The target is a CobW/HypB/UreG nucleotide-binding domain-containing protein from Clostridium, possibly just one domain of it, and the binder is a 113-residue nanobody.

Target sequence: MRADLEIVCGFIEAGKTAFINALNELTKIKDEDTFIILTEDGHSKIEENSKEYKVIYFNDDISLIASKIKVAICQYKPYKIIIEYNGTYTMEEFYKTYAETLNKYCRLKCVYYIINGRTFLYYFKNLSELFIPYIENSNLILINNCKEITNKEIDEIYHIISSINYSGHILFSDDNSAILNELRKSNLFLNNKYRKIKMNFRKRFN

Starting nanobody: QVQLQESGGGLVQAGGSLRLSCAASGNRSSLRLIGWYRQAPGKEREFVAAILLNGTTYYADSVKGRFTISRDNAKNTVYLQMNSLKPEDTAVYYCASQLPAYWGQGTQVTVSS

Predicted complex (target, then binder):
């Protein structure tokens, strides 16, 4: 059976690593090995001392991520692979690599997009083309760092995102420490196997 | 770990041109998106332009058609060609990587009328 593949996307300082830690805490299952691939040095670290997690740092071409995933699958036979995907790579680059090489070895299960709520409105104004493919293709979008913005700004962010992706789940978190509680409250992970989160059909990347 | 060094700032008359350079070093993932931001005295820092490793470019509306961002990936250097400069372009110009997480020290651009 192919391993499950999940990607956690976002720019640096959005909270991707904190999200992965919260996700692992909420969804860990006895006897299920998870393989985590990090594409950047973040400011936070993955929680250590879990014998179920193997972490690889990767700072190279996206096409080389596919070869590392294939090696990891063959050697360790993990149940799940999580990629921390830097927002400076494109979704098009990822889906091309997935379609050409990865789909025989793993199944893309979920796309998560982590957005820095403090800066989103400012950067979306000028860089919307960096954000829109991630927003469109994500099953869950978490707007983080919302403690530092107003309710009016939160509403504006929600309207922008929901106008682009009306079928995905949208969550807000005050900061990195609140992420686990927000995921727990959402009821999206009640079954510990992500059965409530489904891949959207990706008309643009078929 | 990431280092960004701007150069090419200075004083120029309105209508003139300047070319800024940003010499960058660091791991490859940190250098995929490099941009220019500027801050005039008493104002908030604002986006000017950015470029991805693959050459895709982004511009603020206020500089479109006048400014051109480019990069030499072999040298890890990003350039900002600024033409048809206006007094309102006067600012400290910062090179930054990511969106953004790492900043240079800045270079002053002054456009005299």
């Amino acid at each position: 059976m192919r391993a499950d593949l999940e990607i956690v996307c976002g720019f640096i300082e959005a909270g991707k690593t904190a999200f992965i830690n919260a996700l692992n805490e909420l969804t860990k299952i006895k006897d299920e090995d998870t393989f985590i691939i990090l594409t950047e040095d973040g400011h936070s670290k993955i929680e250590e001392n879990s014998k179920e997690y193997k972490v690889i740092y990767f700072n190279d071409d996206i096409s080389l991520i596919a070869s590392k995933i294939k090696v990891a699958i063959c050697q360790y036979k993990p149940y799940k692979i999580i990629i921390e995907y830097n927002g400076t790579y494109t979704m098009e680059e990822f889906y091309k690599t997935y379609a050409e090489t990865l789909n025989k070895y793993c199944r893309l299960k979920c796309v998560y997009y982590i957005i820095n709520g403090r800066t989103f409105l400012y950067y979306f104004k000028n860089l919307s083309e960096l954000f829109i493919p991630y927003i469109e293709n994500s099953n869950l979008i978490l707007i983080n760092n919302c403690k530092e913005i107003t309710n009016k700004e939160i509403d504006e962010i929600y309207h922008i995102i929901s106008s682009i992706n009306y079928s995905g789940h949208i969550l807000f978190s005050d900061d990195n420490s609140a992420i686990l509680n927000e995921l727990r409250k959402s009821n999206l992970f009640l079954n510990n196997k992500y059965r409530k989160i489904k891949m959207n059909f990706r008309k643009r990347f078929n | 770990q990431v280092q960004l060094q701007e150069s090419g700032g200075g004083l120029v008359q309105a209508g003139g041109s300047l070319r800024l350079s940003c010499a960058a070093s660091g791991n490859r993932s940190s250098l995929r998106l490099i941009g220019w931001y500027r801050q005039a005295p008493g104002k908030e820092r604002e986006f000017v332009a950015a470029i991805l490793l693959n050459g895709t470019t982004y511009y603020a509306d206020s500089v479109k058609g006048r400014f051109t961002i480019s990069r030499d990936n072999a040298k890890n250097t990003v350039y900002l060609q600024m033409n048809s400069l206006k007094p309102e372009d006067t600012a400290v110009y910062y090179c930054a990587s990511q969106l953004p997480a790492y900043w240079g020290q800045g270079t002053q651009v002054t456009v005299s009328s």

The site on the target combines loops, which carry Phe11, Ile12, Asn59 to Asp61 and Thr88 to Thr90, with helical surface at Glu93 and from Tyr122 to Leu130. Numbering runs sequentially along each chain and follows no antibody scheme. Nothing here has been measured: every structure and every effect on binding is a model's prediction.

At the start, the nanobody's CDR1 lies against target Asn59, Asp60, Thr88, Tyr89 and Glu93. CDR2 and the framework cover the stretch from Tyr122 to Leu130, while CDR3 reaches Phe11, Ile12 and Tyr123. All substitutions are in the binder. Each mutant is built on and compared with the working design, meaning the best so far.

Once Y58F in CDR2 and Y102W in CDR3 are adopted, the binder is predicted to bind far more loosely. Its Tyr58 packed against target Leu127 and Leu130, and its Tyr102 against Ile12. One substitution removes a hydroxyl and the other enlarges a ring, but the mutant cannot be placed reliably, so neither can be singled out.

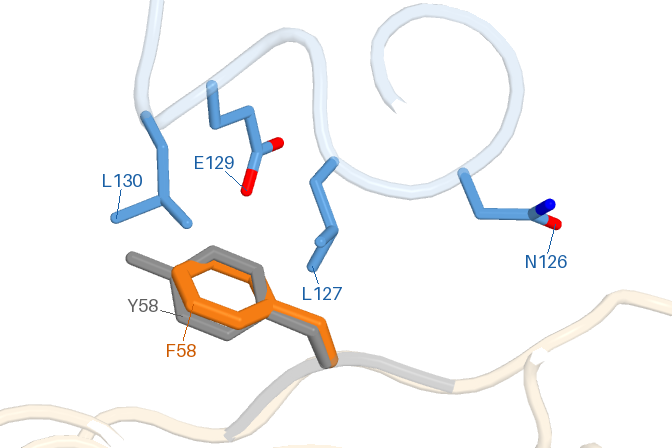
Y58F overlaid on the starting pose near target Asn126, Leu127, Glu129 and Leu130, with the old side chain gray, the new one orange and target residues blue. Here and below, any dashes link polar atoms that lie close in one sampled model; only those that persist from model to model count as bonds in the text.

My read on S29I, in CDR1, is a probable loss in predicted affinity. The binder's Ser29 hydrogen bonds to target Asn59, which an isoleucine side chain cannot do. That may be the cost, though no dependable pose emerges to confirm it.

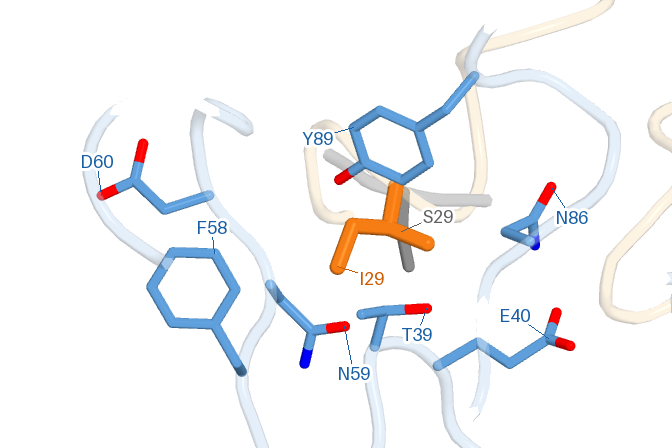
S29I overlaid on the starting pose, near target Thr39, Asn59, Asn86 and Tyr89.

S29I together with Y58G produces tighter predicted binding than the working design. Binder Ile29 now packs against target Thr39, Asn86 and Tyr89. Gly58 only grazes the helix that the tyrosine leaned on, and binder Ala50 gains a contact with Leu127. The binder's Arg45 loses its backbone hydrogen bond to Tyr122, and its Tyr102 eases off Ile12.

Since S29I alone does worse, Y58G makes the difference in this pairing. Removing the ring may let the nanobody settle where the isoleucine fits. Both substitutions are carried forward.

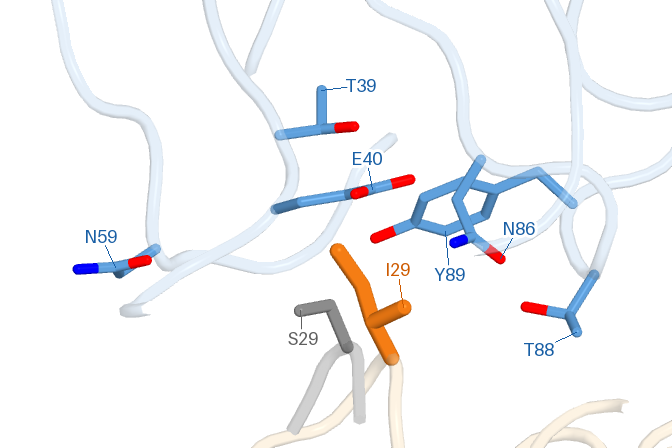
S29I among target Thr39, Asn59, Asn86, Thr88 and Tyr89.

Computationally, the binder carrying N27H, I29Y and R32F in CDR1, plus N54S in CDR2, compares very unfavorably with the working design. Its Asn27 and Asn54 were marginal contacts, but Ile29 was well packed. Its Arg32 packed on target Thr88 and Tyr89, hydrogen bonded to the Thr88 backbone and formed a salt bridge with Glu93. Phenylalanine can make neither polar link, although with four changes and no credible pose the cause stays open.

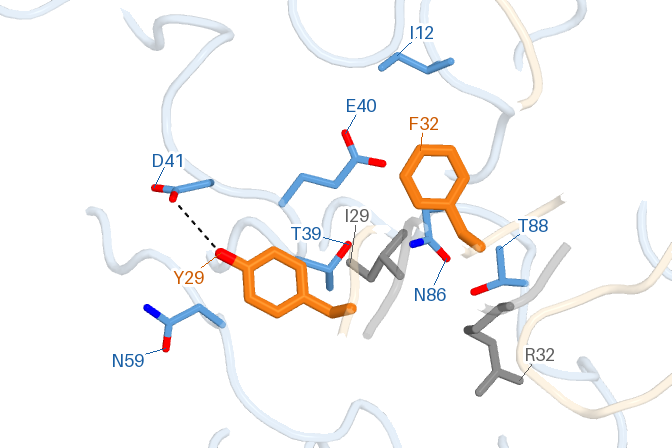
I29Y and R32F near target Ile12, Thr39, Asn59, Asn86 and Thr88.

When introduced into CDR1, R28S improves predicted binding. The binder's Arg28 began in a salt bridge with target Asp60, but in the working design it only skims Asp60 and Asp61. Serine stays lightly in touch with both and with Tyr89, while framework Phe47 gains packing on target Tyr123. Perhaps a long, flexible side chain is a burden once it has no firm partner. Ser28 joins the working design.

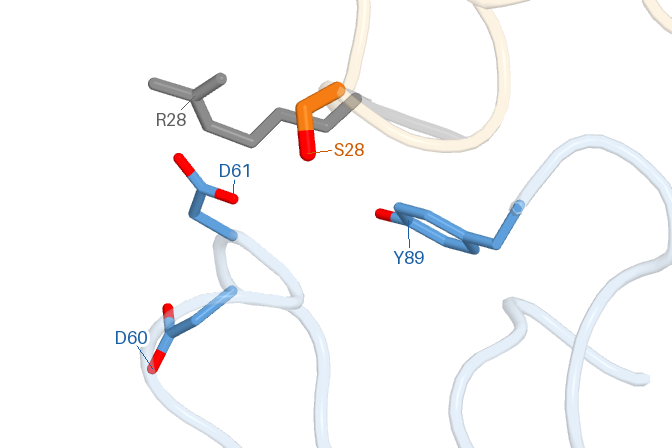
R28S beside target Asp60, Asp61 and Tyr89.

For the mutant combining R32L, N54R, Y59P and Q98M, predicted binding is much weaker. Leucine gives up the polar links of binder Arg32. In CDR3, methionine replaces a Gln98 that packed on target Ile12 and hydrogen bonded to Asn86 and Thr88. The two CDR2 positions had only glancing contacts. The lost polar groups are plausible suspects, but there is no trustworthy pose and any of the four could contribute.

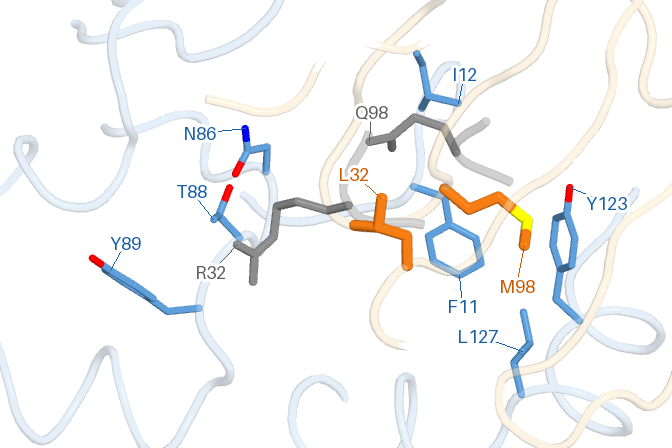
Q98M and R32L near target Phe11, Ile12, Asn86, Thr88 and Tyr89.

With N54S alone, the binder is expected to hold the target far more loosely. Its Asn54 merely brushes target Thr90, and the mutant has no reliable pose, so contacts do not explain this. Asparagine can adopt backbone shapes that most residues find costly, and it may be supporting the CDR2 turn. This substitution could also account for the earlier loss in the mutant that included it.

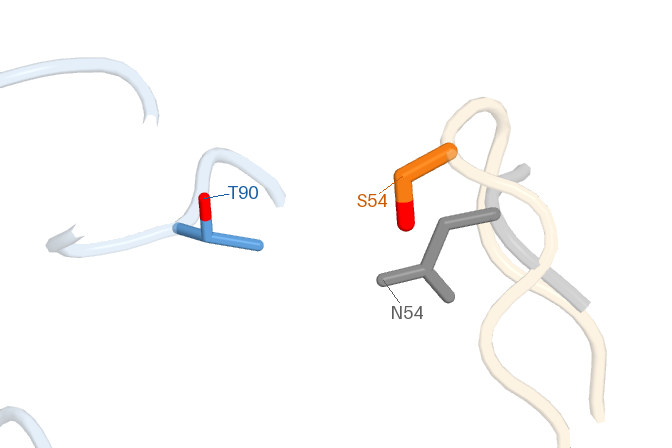
N54S next to target Thr90.

I read I29L and S30R in CDR1, with L99I and A101S in CDR3, as a probable large loss in computed affinity. Binder Ile29 sat against target Thr39, Asn86 and Tyr89, Leu99 against the rings of Phe11, Tyr123 and Phe131, and Ala101 against Ile12. Ser30 had no lasting contact. Exchanging leucine and isoleucine moves a branch point, which can spoil a close fit, but the mutant's placement is too uncertain to say whether that happens.

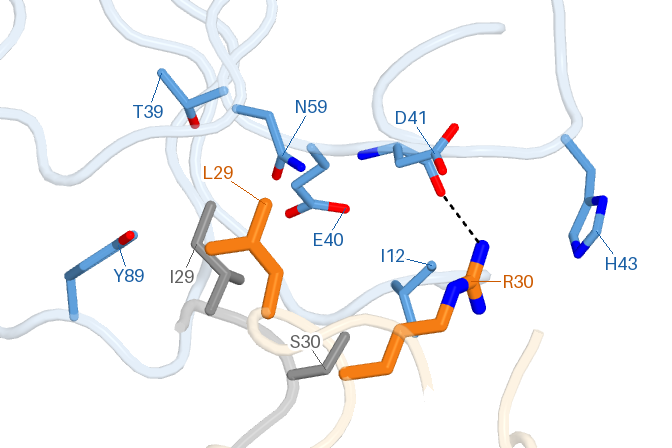
I29L and S30R near target Thr39, Glu40, Asp41, Asn59 and Tyr89.

N54R and Y59F, both in CDR2, produce much looser predicted binding than the working design. Binder Arg54 trades a faint touch on target Thr90 for a salt bridge with Glu93. Phe59 grazes target Asn126 just as the tyrosine did, and binder Leu33 loses its packing on Leu130. A new salt bridge is evidently no guarantee of a gain. The result fits a structural role for Asn54, though Y59F may share the blame.

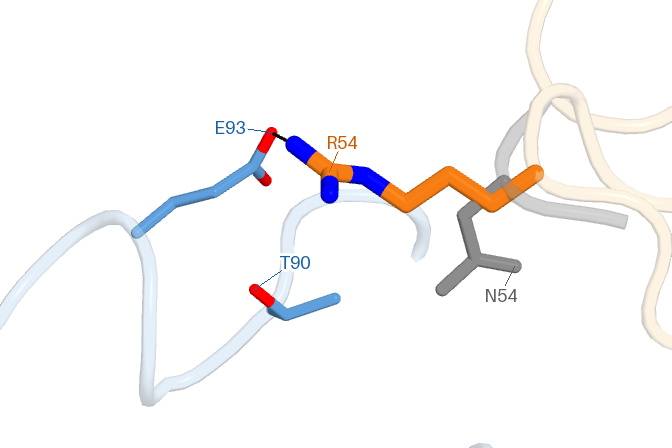
N54R with target Thr90 and Glu93.

In the computation, the binder carrying only Y59P fares far worse than the working design. Old and new residues alike hardly reach target Asn126, and the changes appear elsewhere. Binder Asn27 loses a hydrogen bond to Asp41, Gln98 loses one to Thr88, and Thr56 comes off Glu129. Proline restricts the backbone and lacks an amide hydrogen, so it may distort the strand leaving CDR2.

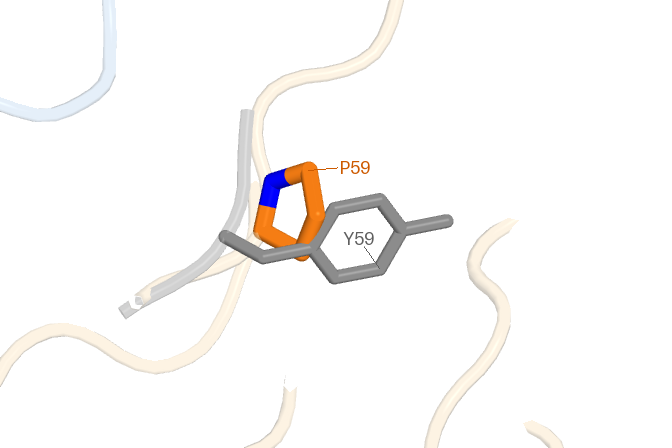
Y59P, with no target residue close enough to be drawn.

Introducing L52N, L53V and T56I in CDR2, along with P100E in CDR3, improves predicted binding. Binder Asn52 gives up the leucine's packing on target Thr88 and keeps only a light touch on Leu130. Position 53 stays out of steady contact, and Ile56 lies against Glu129 as threonine did. Glu100 keeps the proline's packing on target Tyr123 and adds a hydrogen bond to it.

Elsewhere, binder Leu33 gains target Phe11, Gln98 swaps its hydrogen bond to Thr88 for packing, and Asn27 loses its bond to Asp41. The new bond to Tyr123 is an appealing explanation, but no substitution is isolated. All four are carried forward.

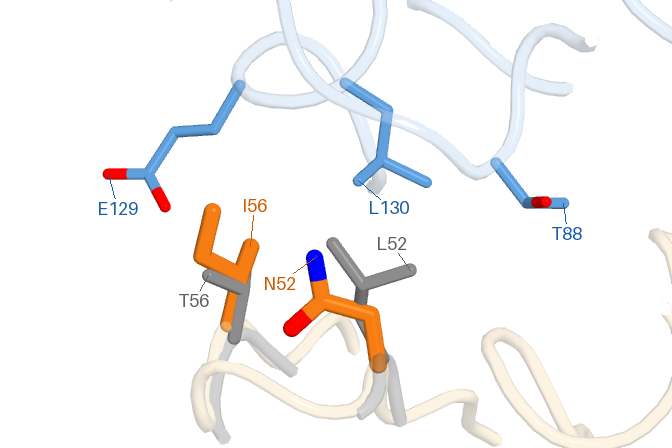
T56I and L52N near target Thr88, Glu129 and Leu130.

The CDR3 mutant with Q98N and E100H is predicted to bind much more weakly. Binder His100 preserves both the hydrogen bond and the packing with target Tyr123. Asn98, one carbon shorter than glutamine, still touches Ile12 but loses Thr88 and the hydrogen bond to Asn86. That suggests reach matters at position 98, although losing the negative charge at 100 could matter too.

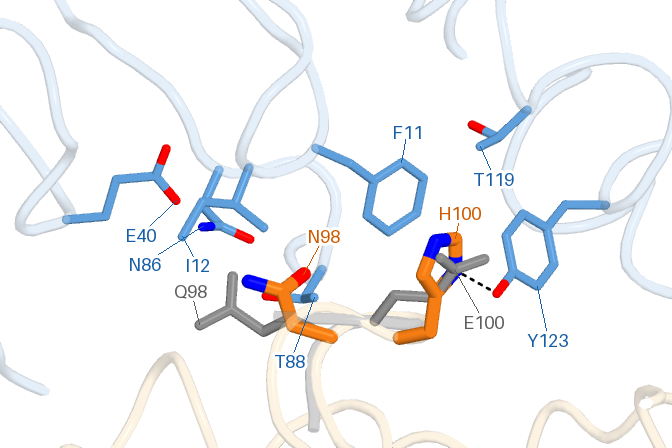
Q98N and E100H among target Phe11, Ile12, Asn86, Thr88 and Tyr123.

Once Y102F is made in CDR3, the binder is predicted to bind about as before. Phenylalanine packs against target Ile12, which the tyrosine only skirted. The hydroxyl seems dispensable and the extra contact of little value, so the working design keeps Tyr102.

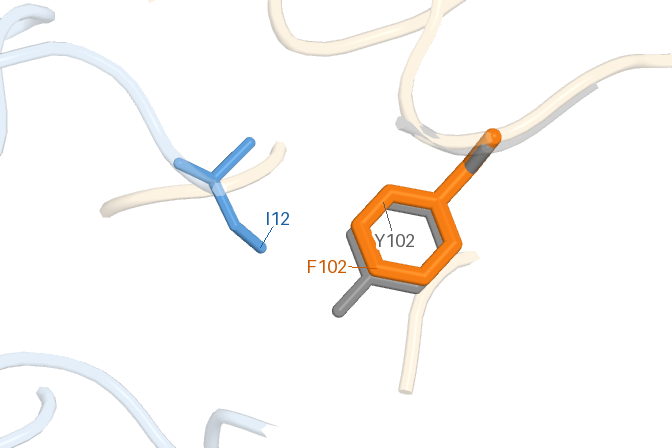
Y102F beside target Ile12.

My read on S28L with R32Y, both in CDR1, is a likely drop in predicted affinity. Binder Leu28 rests on target Asp61, whereas serine had settled against Asp60. Tyr32 keeps contact with Tyr89 and hydrogen bonds to target Asp61 and the Ile62 backbone, but abandons Thr88 and the Glu93 salt bridge. CDR2 picks up contacts with Thr88 and Tyr89, while binder Ile29 loses Tyr89 and Leu33 loses Phe11. The rearranged interface apparently fails to repay what it gives up.

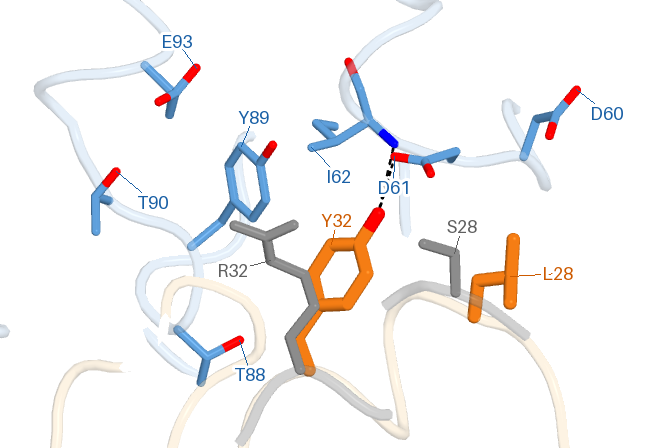
R32Y and S28L near target Asp60, Asp61, Ile62, Thr88, Tyr89 and Glu93.

S28F in CDR1 with N52L in CDR2 gives far looser modelled binding than the working design. Binder Phe28 spreads over target Asp60 and Asp61, and the restored Leu52 again packs on Thr88 and Leu130, while Gln98 loses Thr88. Both new residues touch more of the target, but covering two carboxylates with a nonpolar ring may strip away water and offer little in return. The leucine's share cannot be separated out.

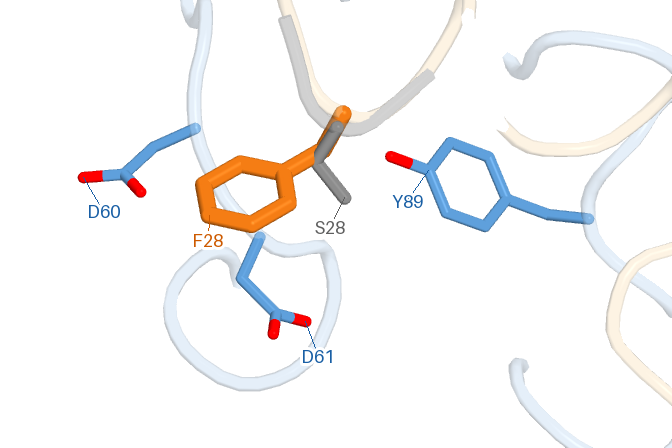
S28F against target Asp60, Asp61 and Tyr89.

Computationally, the binder carrying N54S and I56E in CDR2 compares very poorly with the working design. Its Ser54 has no stable target contact, and Glu56 scarcely meets target Glu129, where isoleucine packed. The two negative charges may repel, but N54S was already very costly alone, so the case against Glu56 is unproven.

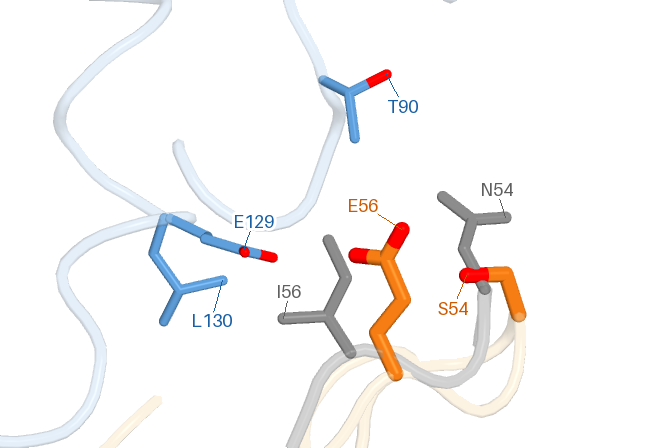
I56E and N54S near target Thr90, Glu129 and Leu130.

When R32L in CDR1 and A50I in CDR2 are introduced, predicted binding is severely impaired. Leucine cannot reproduce the links from binder Arg32 to target Glu93 and the Thr88 backbone. Isoleucine also adds bulk where binder Ala50 already meets Leu127. Either could be responsible, and no convincing pose is available to decide.

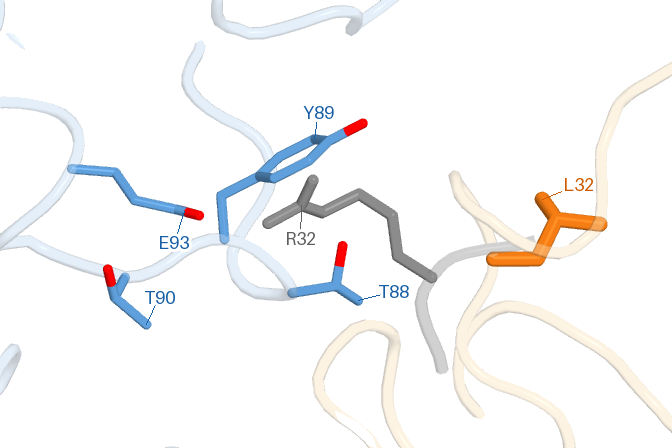
R32L near target Thr88, Tyr89, Thr90 and Glu93.

For the mutant with S28Y and I29Y in CDR1 and N52K and Y59V in CDR2, computed binding is much weaker. Binder Tyr28 packs on target Asp60, Asp61 and Tyr89, and hydrogen bonds to Asp61 and, through backbone, to Asn59. Tyr29 keeps Asn86 and Tyr89 but trades Thr39 and Asn59 for Ile12 and Glu40. Lys52 packs on Leu130, and Val59 remains peripheral. Binder Asn27 and Gln98 even recover their hydrogen bonds to Asp41 and Thr88. These contacts do not explain the loss, though two large rings might strain CDR1.

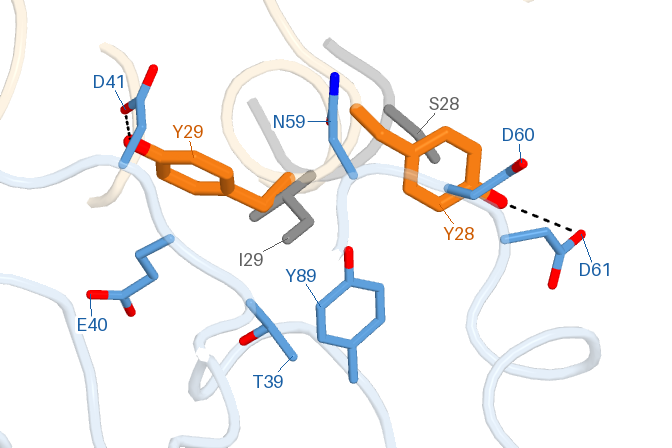
I29Y and S28Y near target Thr39, Glu40, Asn59, Asp60, Asp61 and Tyr89.

The best design overall carries R28S, S29I, L52N, L53V, T56I, Y58G and P100E. It is predicted to bind far better than the starting nanobody, and its interface is modelled with confidence.

Final sequence: QVQLQESGGGLVQAGGSLRLSCAASGNSISLRLIGWYRQAPGKEREFVAAINVNGITGYADSVKGRFTISRDNAKNTVYLQMNSLKPEDTAVYYCASQLEAYWGQGTQVTVSS

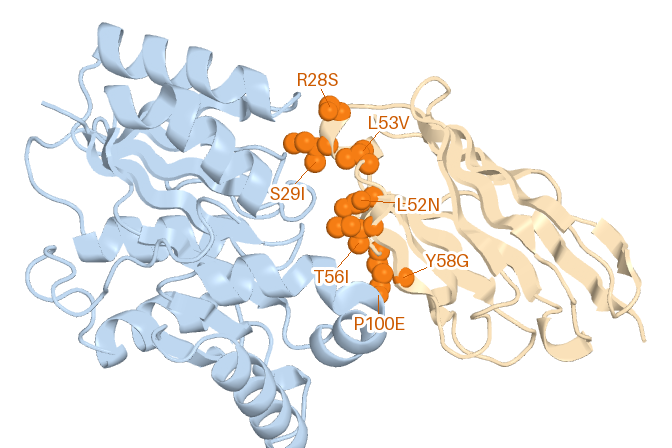
The final complex, with the target pale blue, the binder pale orange and the side chains that differ from the start as orange spheres.

Around the target's Thr88 loop, the predictions favor close packing combined with polar groups of the right length. Binder Ile29 fits among Thr39, Asn59, Asn86 and Tyr89, and pays off when paired with glycine at 58. Arg32 links the Thr88 backbone to Glu93, and Gln98 reaches Asn86. Every mutant replacing Arg32 or Gln98 does worse, though each also carries other changes. Facing the target's Asp60 and Asp61, a small serine at 28 is favored over arginine, and no mutant with a bulky residue there improves on it.

Over the target's nonpolar patches, the favored design places Leu33, Leu99 and Ala101 around Phe11 and Ile12, and Phe47 and Ala50 against Leu127, with Ile56 lying along Glu129. Target Tyr123 takes both packing and hydrogen bonds from binder Tyr37 and Glu100. The binder's framework adds a backbone hydrogen bond from Phe47 to Tyr122 and a salt bridge from its own Asp61 to Lys125. Position 102 accepts tyrosine or phenylalanine.

The predictions argue against replacing binder Asn54 or putting proline at 59, even though both positions hardly meet the target. They also discourage adding bulk simply to gain contacts, since several mutants that touch more of this surface are predicted to bind it less well.